# Designing a minibinder for a HicB-like antitoxin

The target is a bacterial protein containing a HicB-like antitoxin domain.

Target sequence: MADYKYQMIITWSDEDQAFLVDVPDLPGCKADGKTVVDAVKNANIVIDEWIEYAKEDGIAIPKPTKKLYV

Starting binder: SNNYPLKAELKEIEVGPMTVRLRVFVDDDGDVVGFLFIHNKETGKPGAVQVSRPNKEALLSALSEIVREYTPDPEIAKKVIEEIKKAIEAQ

The predicted pose of the binder on its target:
Amino acid sequence: MADYKYQMIITWSDEDQAFLVDVPDLPGCKADGKTVVDAVKNANIVIDEWIEYAKEDGIAIPKPTKKLYV
Amino acid sequence: SNNYPLKAELKEIEVGPMTVRLRVFVDDDGDVVGFLFIHNKETGKPGAVQVSRPNKEALLSALSEIVREYTPDPEIAKKVIEEIKKAIEAQ
């Protein structure tokens, strides 16, 4: 499992009773978990799946968005 | 790594413009965890989505909603959902 540098947006969903993770740099890359730690672990797995498929299908792999320091 | 035993699998299939695969695990809490990959080549967006649900029926419902978001064609969605259902129910 690779150690990626993508941003993750973690929100609590009352409807799903779970933490939801979106990966904004990778369209359609989403995960959930009952704890923040589990949600992040699952997000790393789906990031790997997204990248693996993109390589196989010739889809451009977005680079992580860099933060601006102030 | 997160290596629960593989409980069910849909190996990569193509239905019209759709490419889909799924792996299903059961975690230590007994929740059913699906790792869905889905791509509609006509719209150009892949999806890699993990969901956890208390049981197979709830998982299938969540995955079905995701499939419907990836294709406007109800016949393609029905075929993909049926393949997912078969894989989940086959154990």

Every structure and binding outcome described here is a computational prediction rather than a measurement.

## 1. Pro5 to Tyr

What happens when binder Pro5, in strand 1 with no steady target contact, becomes Tyr?

Prediction: The candidate outperforms the starting design in silico and becomes the running best. Tyr5 makes no steady contact either, but neighboring binder Tyr4 gains a hydrogen bond to target Asn42, while binder Arg53 loses its salt bridge to target Asp16. The benefit may be indirect, with the removal of proline letting the strand adjust.

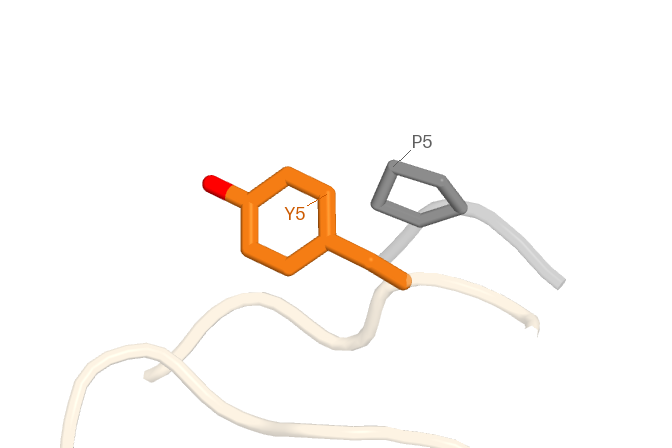
Pro5 to Tyr, with the old side chain gray and the new orange; target residues, blue in close-ups, are too distant to appear here. These views use one predicted model apiece and draw its polar contacts as dashes; the description keeps to bonds found in a majority of the models.

## 2. Phe35 to Leu

Binder Phe35, in strand 4, rests against Ile45 and Val46 of a target helix. How does Leu compare?

Prediction: Predicted affinity falls sharply, so Phe35 stays. Leu touches the same residues plus target Glu49, and binder Arg21 gains a salt bridge to target Glu56. The smaller side chain probably covers this hydrophobic patch less fully than the ring.

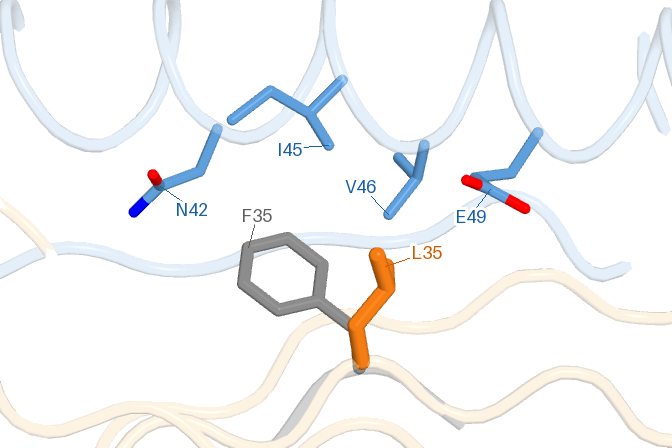
Phe35 to Leu, with target Asn42, Ile45, Val46 and Glu49.

## 3. Pro46 to Leu

In strand 5, binder Pro46 lies against target Trp50 and Tyr53. What does Leu do there?

Prediction: Predicted affinity rises, and Leu46 joins Tyr5 in the running best. The partners are unchanged. Leu may fit their aromatic rings more closely, and its backbone may suit a strand better than proline's.

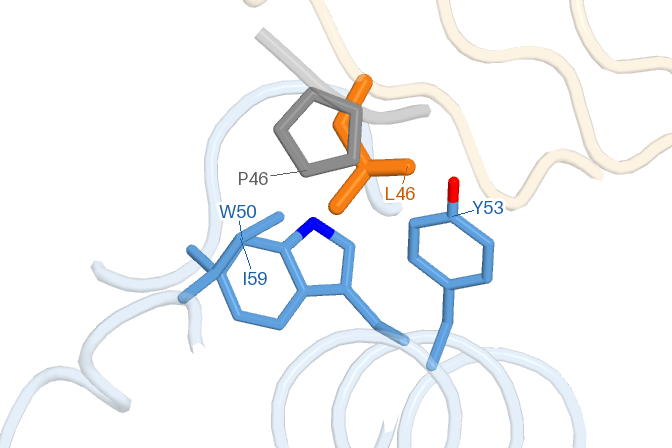
Pro46 to Leu, with target Trp50, Tyr53 and Ile59.

## 4. Phe35 to Tyr

What if binder Phe35, on target Ile45 and Val46, becomes Tyr?

Prediction: The replacement is strongly disfavored by the calculation and is dropped. Tyr keeps both partners, but binder Tyr4 loses its hydrogen bond to target Asn42. Binder His39 leaves target Tyr53 to bond with target Asp57, and binder Val49 meets target Lys30. The added hydroxyl may be hard to accommodate at this nonpolar patch, shifting the interface.

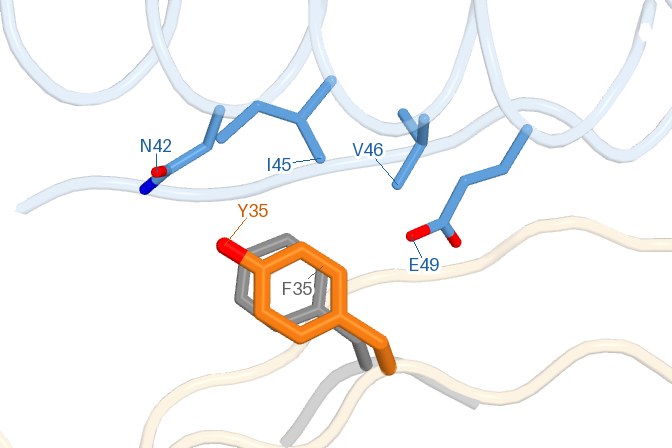
Phe35 to Tyr, with target Asn42, Ile45, Val46 and Glu49.

## 5. His39 to Tyr

Binder His39, in strand 4, leans on target Tyr53 and hydrogen bonds to it. How does Tyr fare in its place?

Prediction: Predicted affinity holds about level, and His39 remains. Tyr39 contacts target Asp57 and Ile59 instead, and binder Leu46 also loses touch with target Tyr53. The gains and losses plausibly cancel.

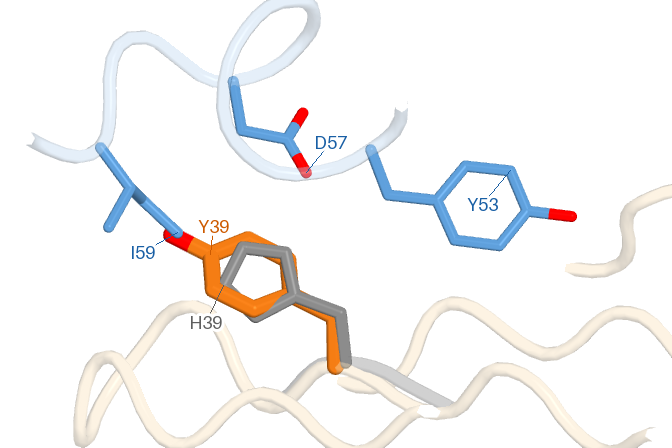
His39 to Tyr, with target Tyr53, Asp57 and Ile59.

## 6. Val51 to Ser

Binder Val51, in strand 5, only grazes target Asp32. What follows from replacing it with Ser?

Prediction: The calculation has no clear preference, so Val51 stays. Ser is just as marginal a neighbor of target Asp32, suggesting that neither side chain contributes much to the interface.

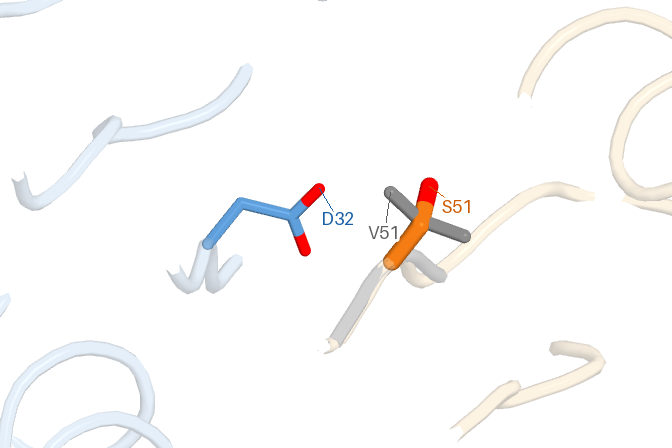
Val51 to Ser, with target Asp32.

## 7. Thr19 to Lys

What comes of putting Lys at binder Thr19, a strand 3 residue in faint contact with target Tyr53?

Prediction: The candidate roughly ties the running best in silico and is not kept. The longer Lys reaches far enough to lie against target Tyr53, but this contact seems to add little.

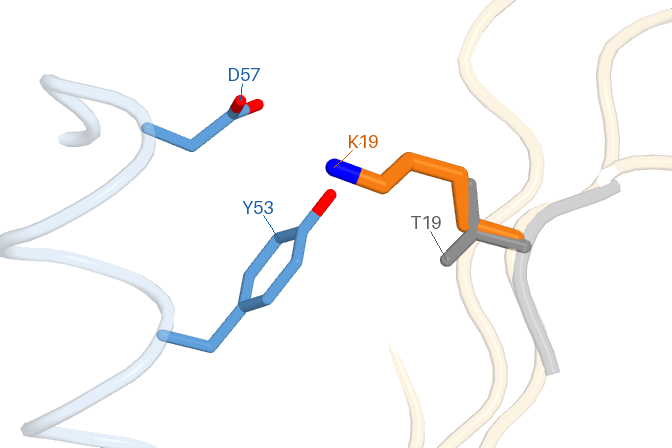
Thr19 to Lys, with target Tyr53 and Asp57.

## 8. Asp31 to Tyr

Binder Asp31, in strand 4, forms a salt bridge with target Lys34. What is the effect of Tyr here?

Prediction: Predicted affinity hardly moves, and Asp31 is retained. Tyr rests against target Lys34 while binder Asp27 takes over the salt bridge, which may make up for the missing charge.

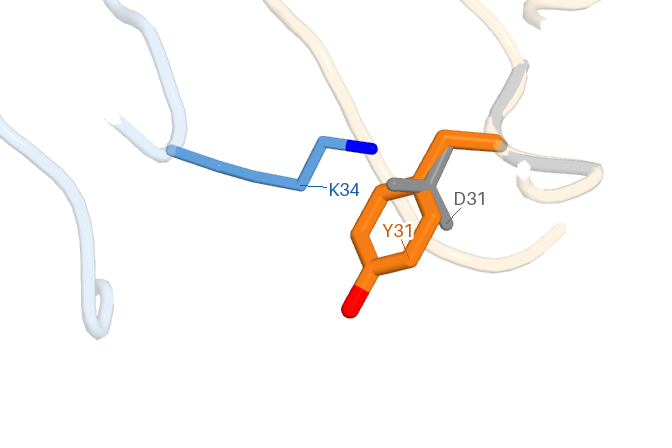
Asp31 to Tyr, with target Lys34.

## 9. Leu46 to Phe

Binder Leu46 sits on target Trp50 and Tyr53. How does Phe compare?

Prediction: The two perform about equally in silico, so Leu46 stays. Phe keeps both partners and extends to target Ile59. Leu apparently already supplies the hydrophobic bulk that this surface can use.

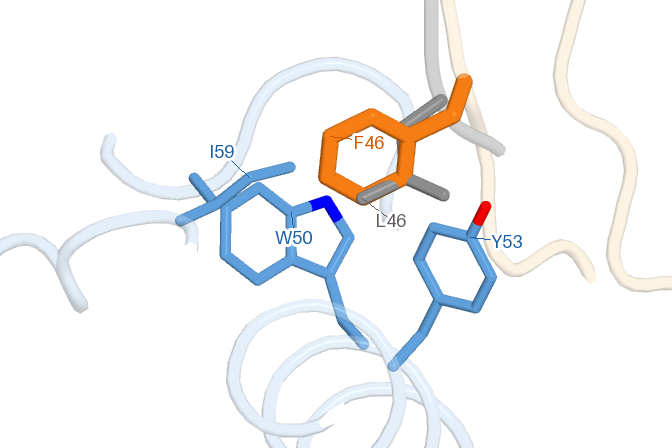
Leu46 to Phe, with target Trp50, Tyr53 and Ile59.

## 10. Ala48 to Arg

Binder Ala48, in strand 5, makes backbone-to-backbone hydrogen bonds with target Gly28 and Lys30 and nestles against target Val46 and Trp50. What happens with Arg?

Prediction: The candidate underperforms in silico by a wide margin and is discarded. The binder cannot be placed reliably on the target, so its new contacts are unknown. A long, charged side chain probably fits poorly in this hydrophobic space and disturbs the strand pairing.

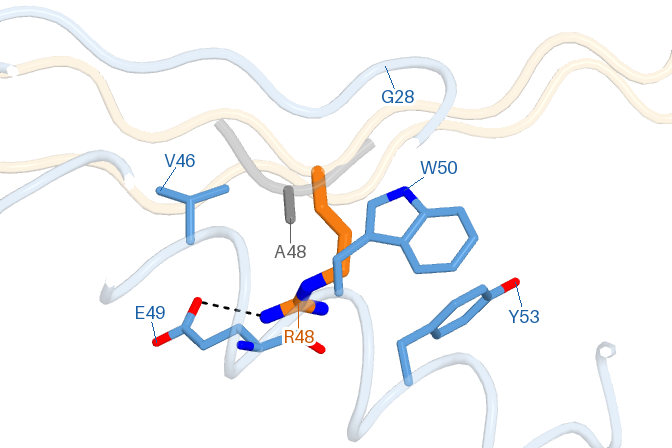
Ala48 to Arg, with target Gly28, Val46, Glu49, Trp50 and Tyr53.

## 11. Ala48 to Val

What if binder Ala48, paired with the target backbone and touching target Val46 and Trp50, becomes Val?

Prediction: Predicted affinity is essentially unchanged, and Ala48 remains. Val preserves the backbone bonds and packing and also reaches target Glu49, while binder Val49 meets target Lys30. There appears to be room for a slightly larger nonpolar group, but no reward for it.

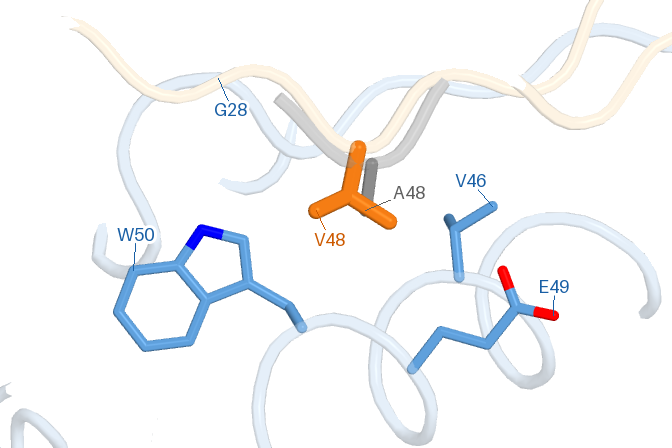
Ala48 to Val, with target Gly28, Val46, Glu49 and Trp50.

## 12. Arg23 to Trp

Binder Arg23, in strand 3, makes a salt bridge to Glu49 on the target helix. How does Trp fare there?

Prediction: Predicted affinity decreases steeply, so Arg23 stays. Trp scarcely reaches target Glu49, although binder Val49 gains contact with target Lys30. The likely cost is the lost charge pair, which a neutral ring cannot replace.

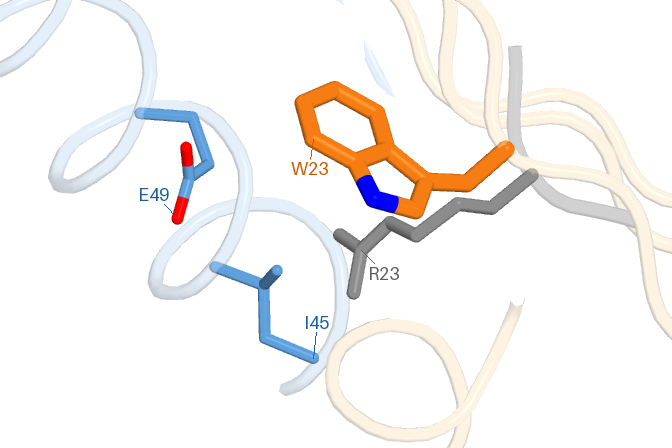
Arg23 to Trp, with target Ile45 and Glu49.

## 13. Gln50 to Glu

Binder Gln50, in strand 5, pairs its backbone with target Lys30, touches target Ala31 and Asn42, and hydrogen bonds to target Asp32 and Asn42. What does Glu do here?

Prediction: The calculation favors neither, and Gln50 is kept. Glu retains the packing and the bonds to the target backbone, but loses the hydrogen bonds to the Asp32 and Asn42 side chains. It also presses against target Asp32, bringing like charges together. The contacts do not explain why this is tolerated.

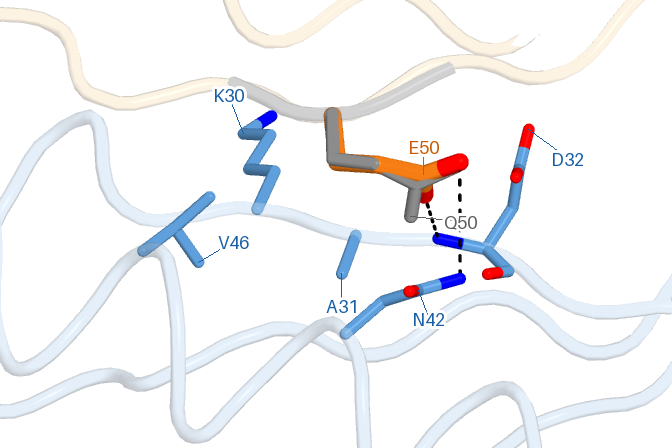
Gln50 to Glu, with target Lys30, Ala31, Asp32, Asn42 and Val46.

## 14. Phe37 to Leu

Binder Phe37, in strand 4, lies against target Tyr53. What follows when it becomes Leu?

Prediction: Predicted affinity increases, and Leu37 enters the running best alongside Tyr5 and Leu46. Leu contacts target Glu49 as well as Tyr53, and binder His39 now reaches target Ile59. A smaller side chain may let the strand settle more snugly against the helix.

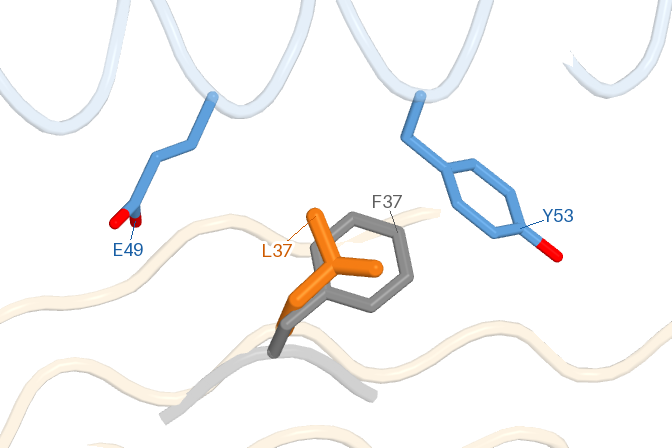
Phe37 to Leu, with target Glu49 and Tyr53.

## 15. Ser52 to Phe

Binder Ser52, in strand 5, hydrogen bonds to target Asp32 through both backbone and side chain. What is the effect of Phe?

Prediction: This candidate roughly matches the running best in silico and is not adopted. Phe keeps the backbone bond and spreads over target Ala18, Asp32, Gly33 and Lys34. Target Lys34 also gains a salt bridge with binder Asp27 and packing with binder Asp31, while binder Thr19 meets target Tyr53. These additions may only offset the lost hydroxyl bond.

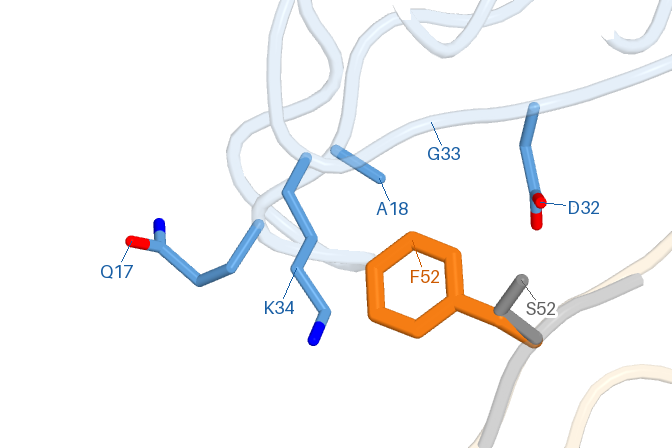
Ser52 to Phe, with target Gln17, Ala18, Asp32, Gly33 and Lys34.

## 16. Ser52 to Leu

How does Leu fare in place of binder Ser52, the hydrogen-bonding partner of target Asp32?

Prediction: Predicted affinity stays about the same, leaving Ser52 in place. Leu holds the backbone bond and trades the side-chain bond for contact with target Lys34. The backbone bond, shared by Ser, Phe and Leu, may be what matters most here.

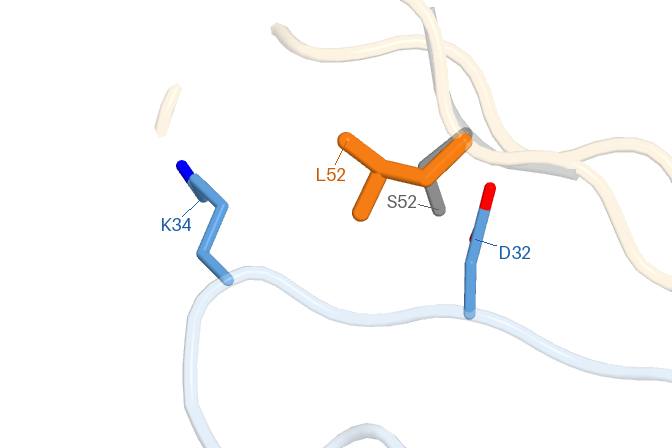
Ser52 to Leu, with target Asp32 and Lys34.

## Which design is best overall?

The best design carries Pro5 to Tyr, Pro46 to Leu and Phe37 to Leu. It far outperforms the starting design in silico, and its interface is predicted with confidence.

Final binder: SNNYYLKAELKEIEVGPMTVRLRVFVDDDGDVVGFLLIHNKETGKLGAVQVSRPNKEALLSALSEIVREYTPDPEIAKKVIEEIKKAIEAQ

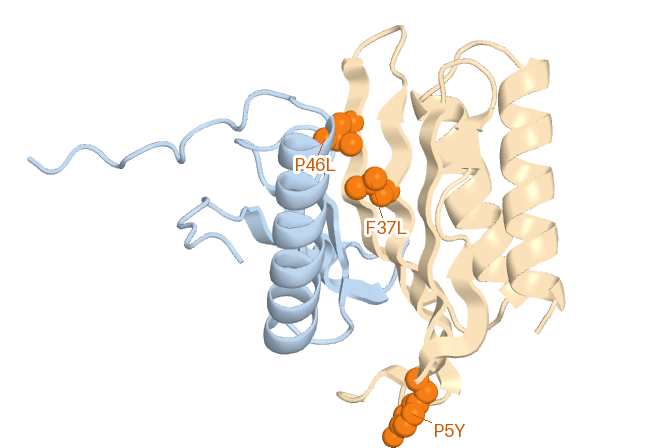
The final complex, with the target pale blue, the binder pale orange and side chains that differ from the start as orange spheres.

## What does this target want from a binder?

The predictions favor a binder strand that pairs with the backbone of target Gly28 and Lys30 through binder positions 48 and 50, with position 52 bonding to target Asp32. Position 48 suits a small nonpolar side chain, Ala or Val.

Along the target helix, they favor hydrophobic side chains matched to each site. Binder position 35 prefers Phe against target Ile45 and Val46, whereas position 37 prefers Leu to Phe beside target Tyr53. Binder position 46 takes Leu or Phe against target Trp50 and Tyr53, and position 23 favors a positively charged Arg opposite target Glu49. Away from direct contact, Tyr is preferred to Pro at binder position 5.

The replacements tried at binder positions 19, 31, 39, 50, 51 and 52 leave predicted affinity about level, even when they add contacts. The predictions argue against Leu or Tyr at binder position 35, a long charged residue at 48, and giving up the salt bridge at 23.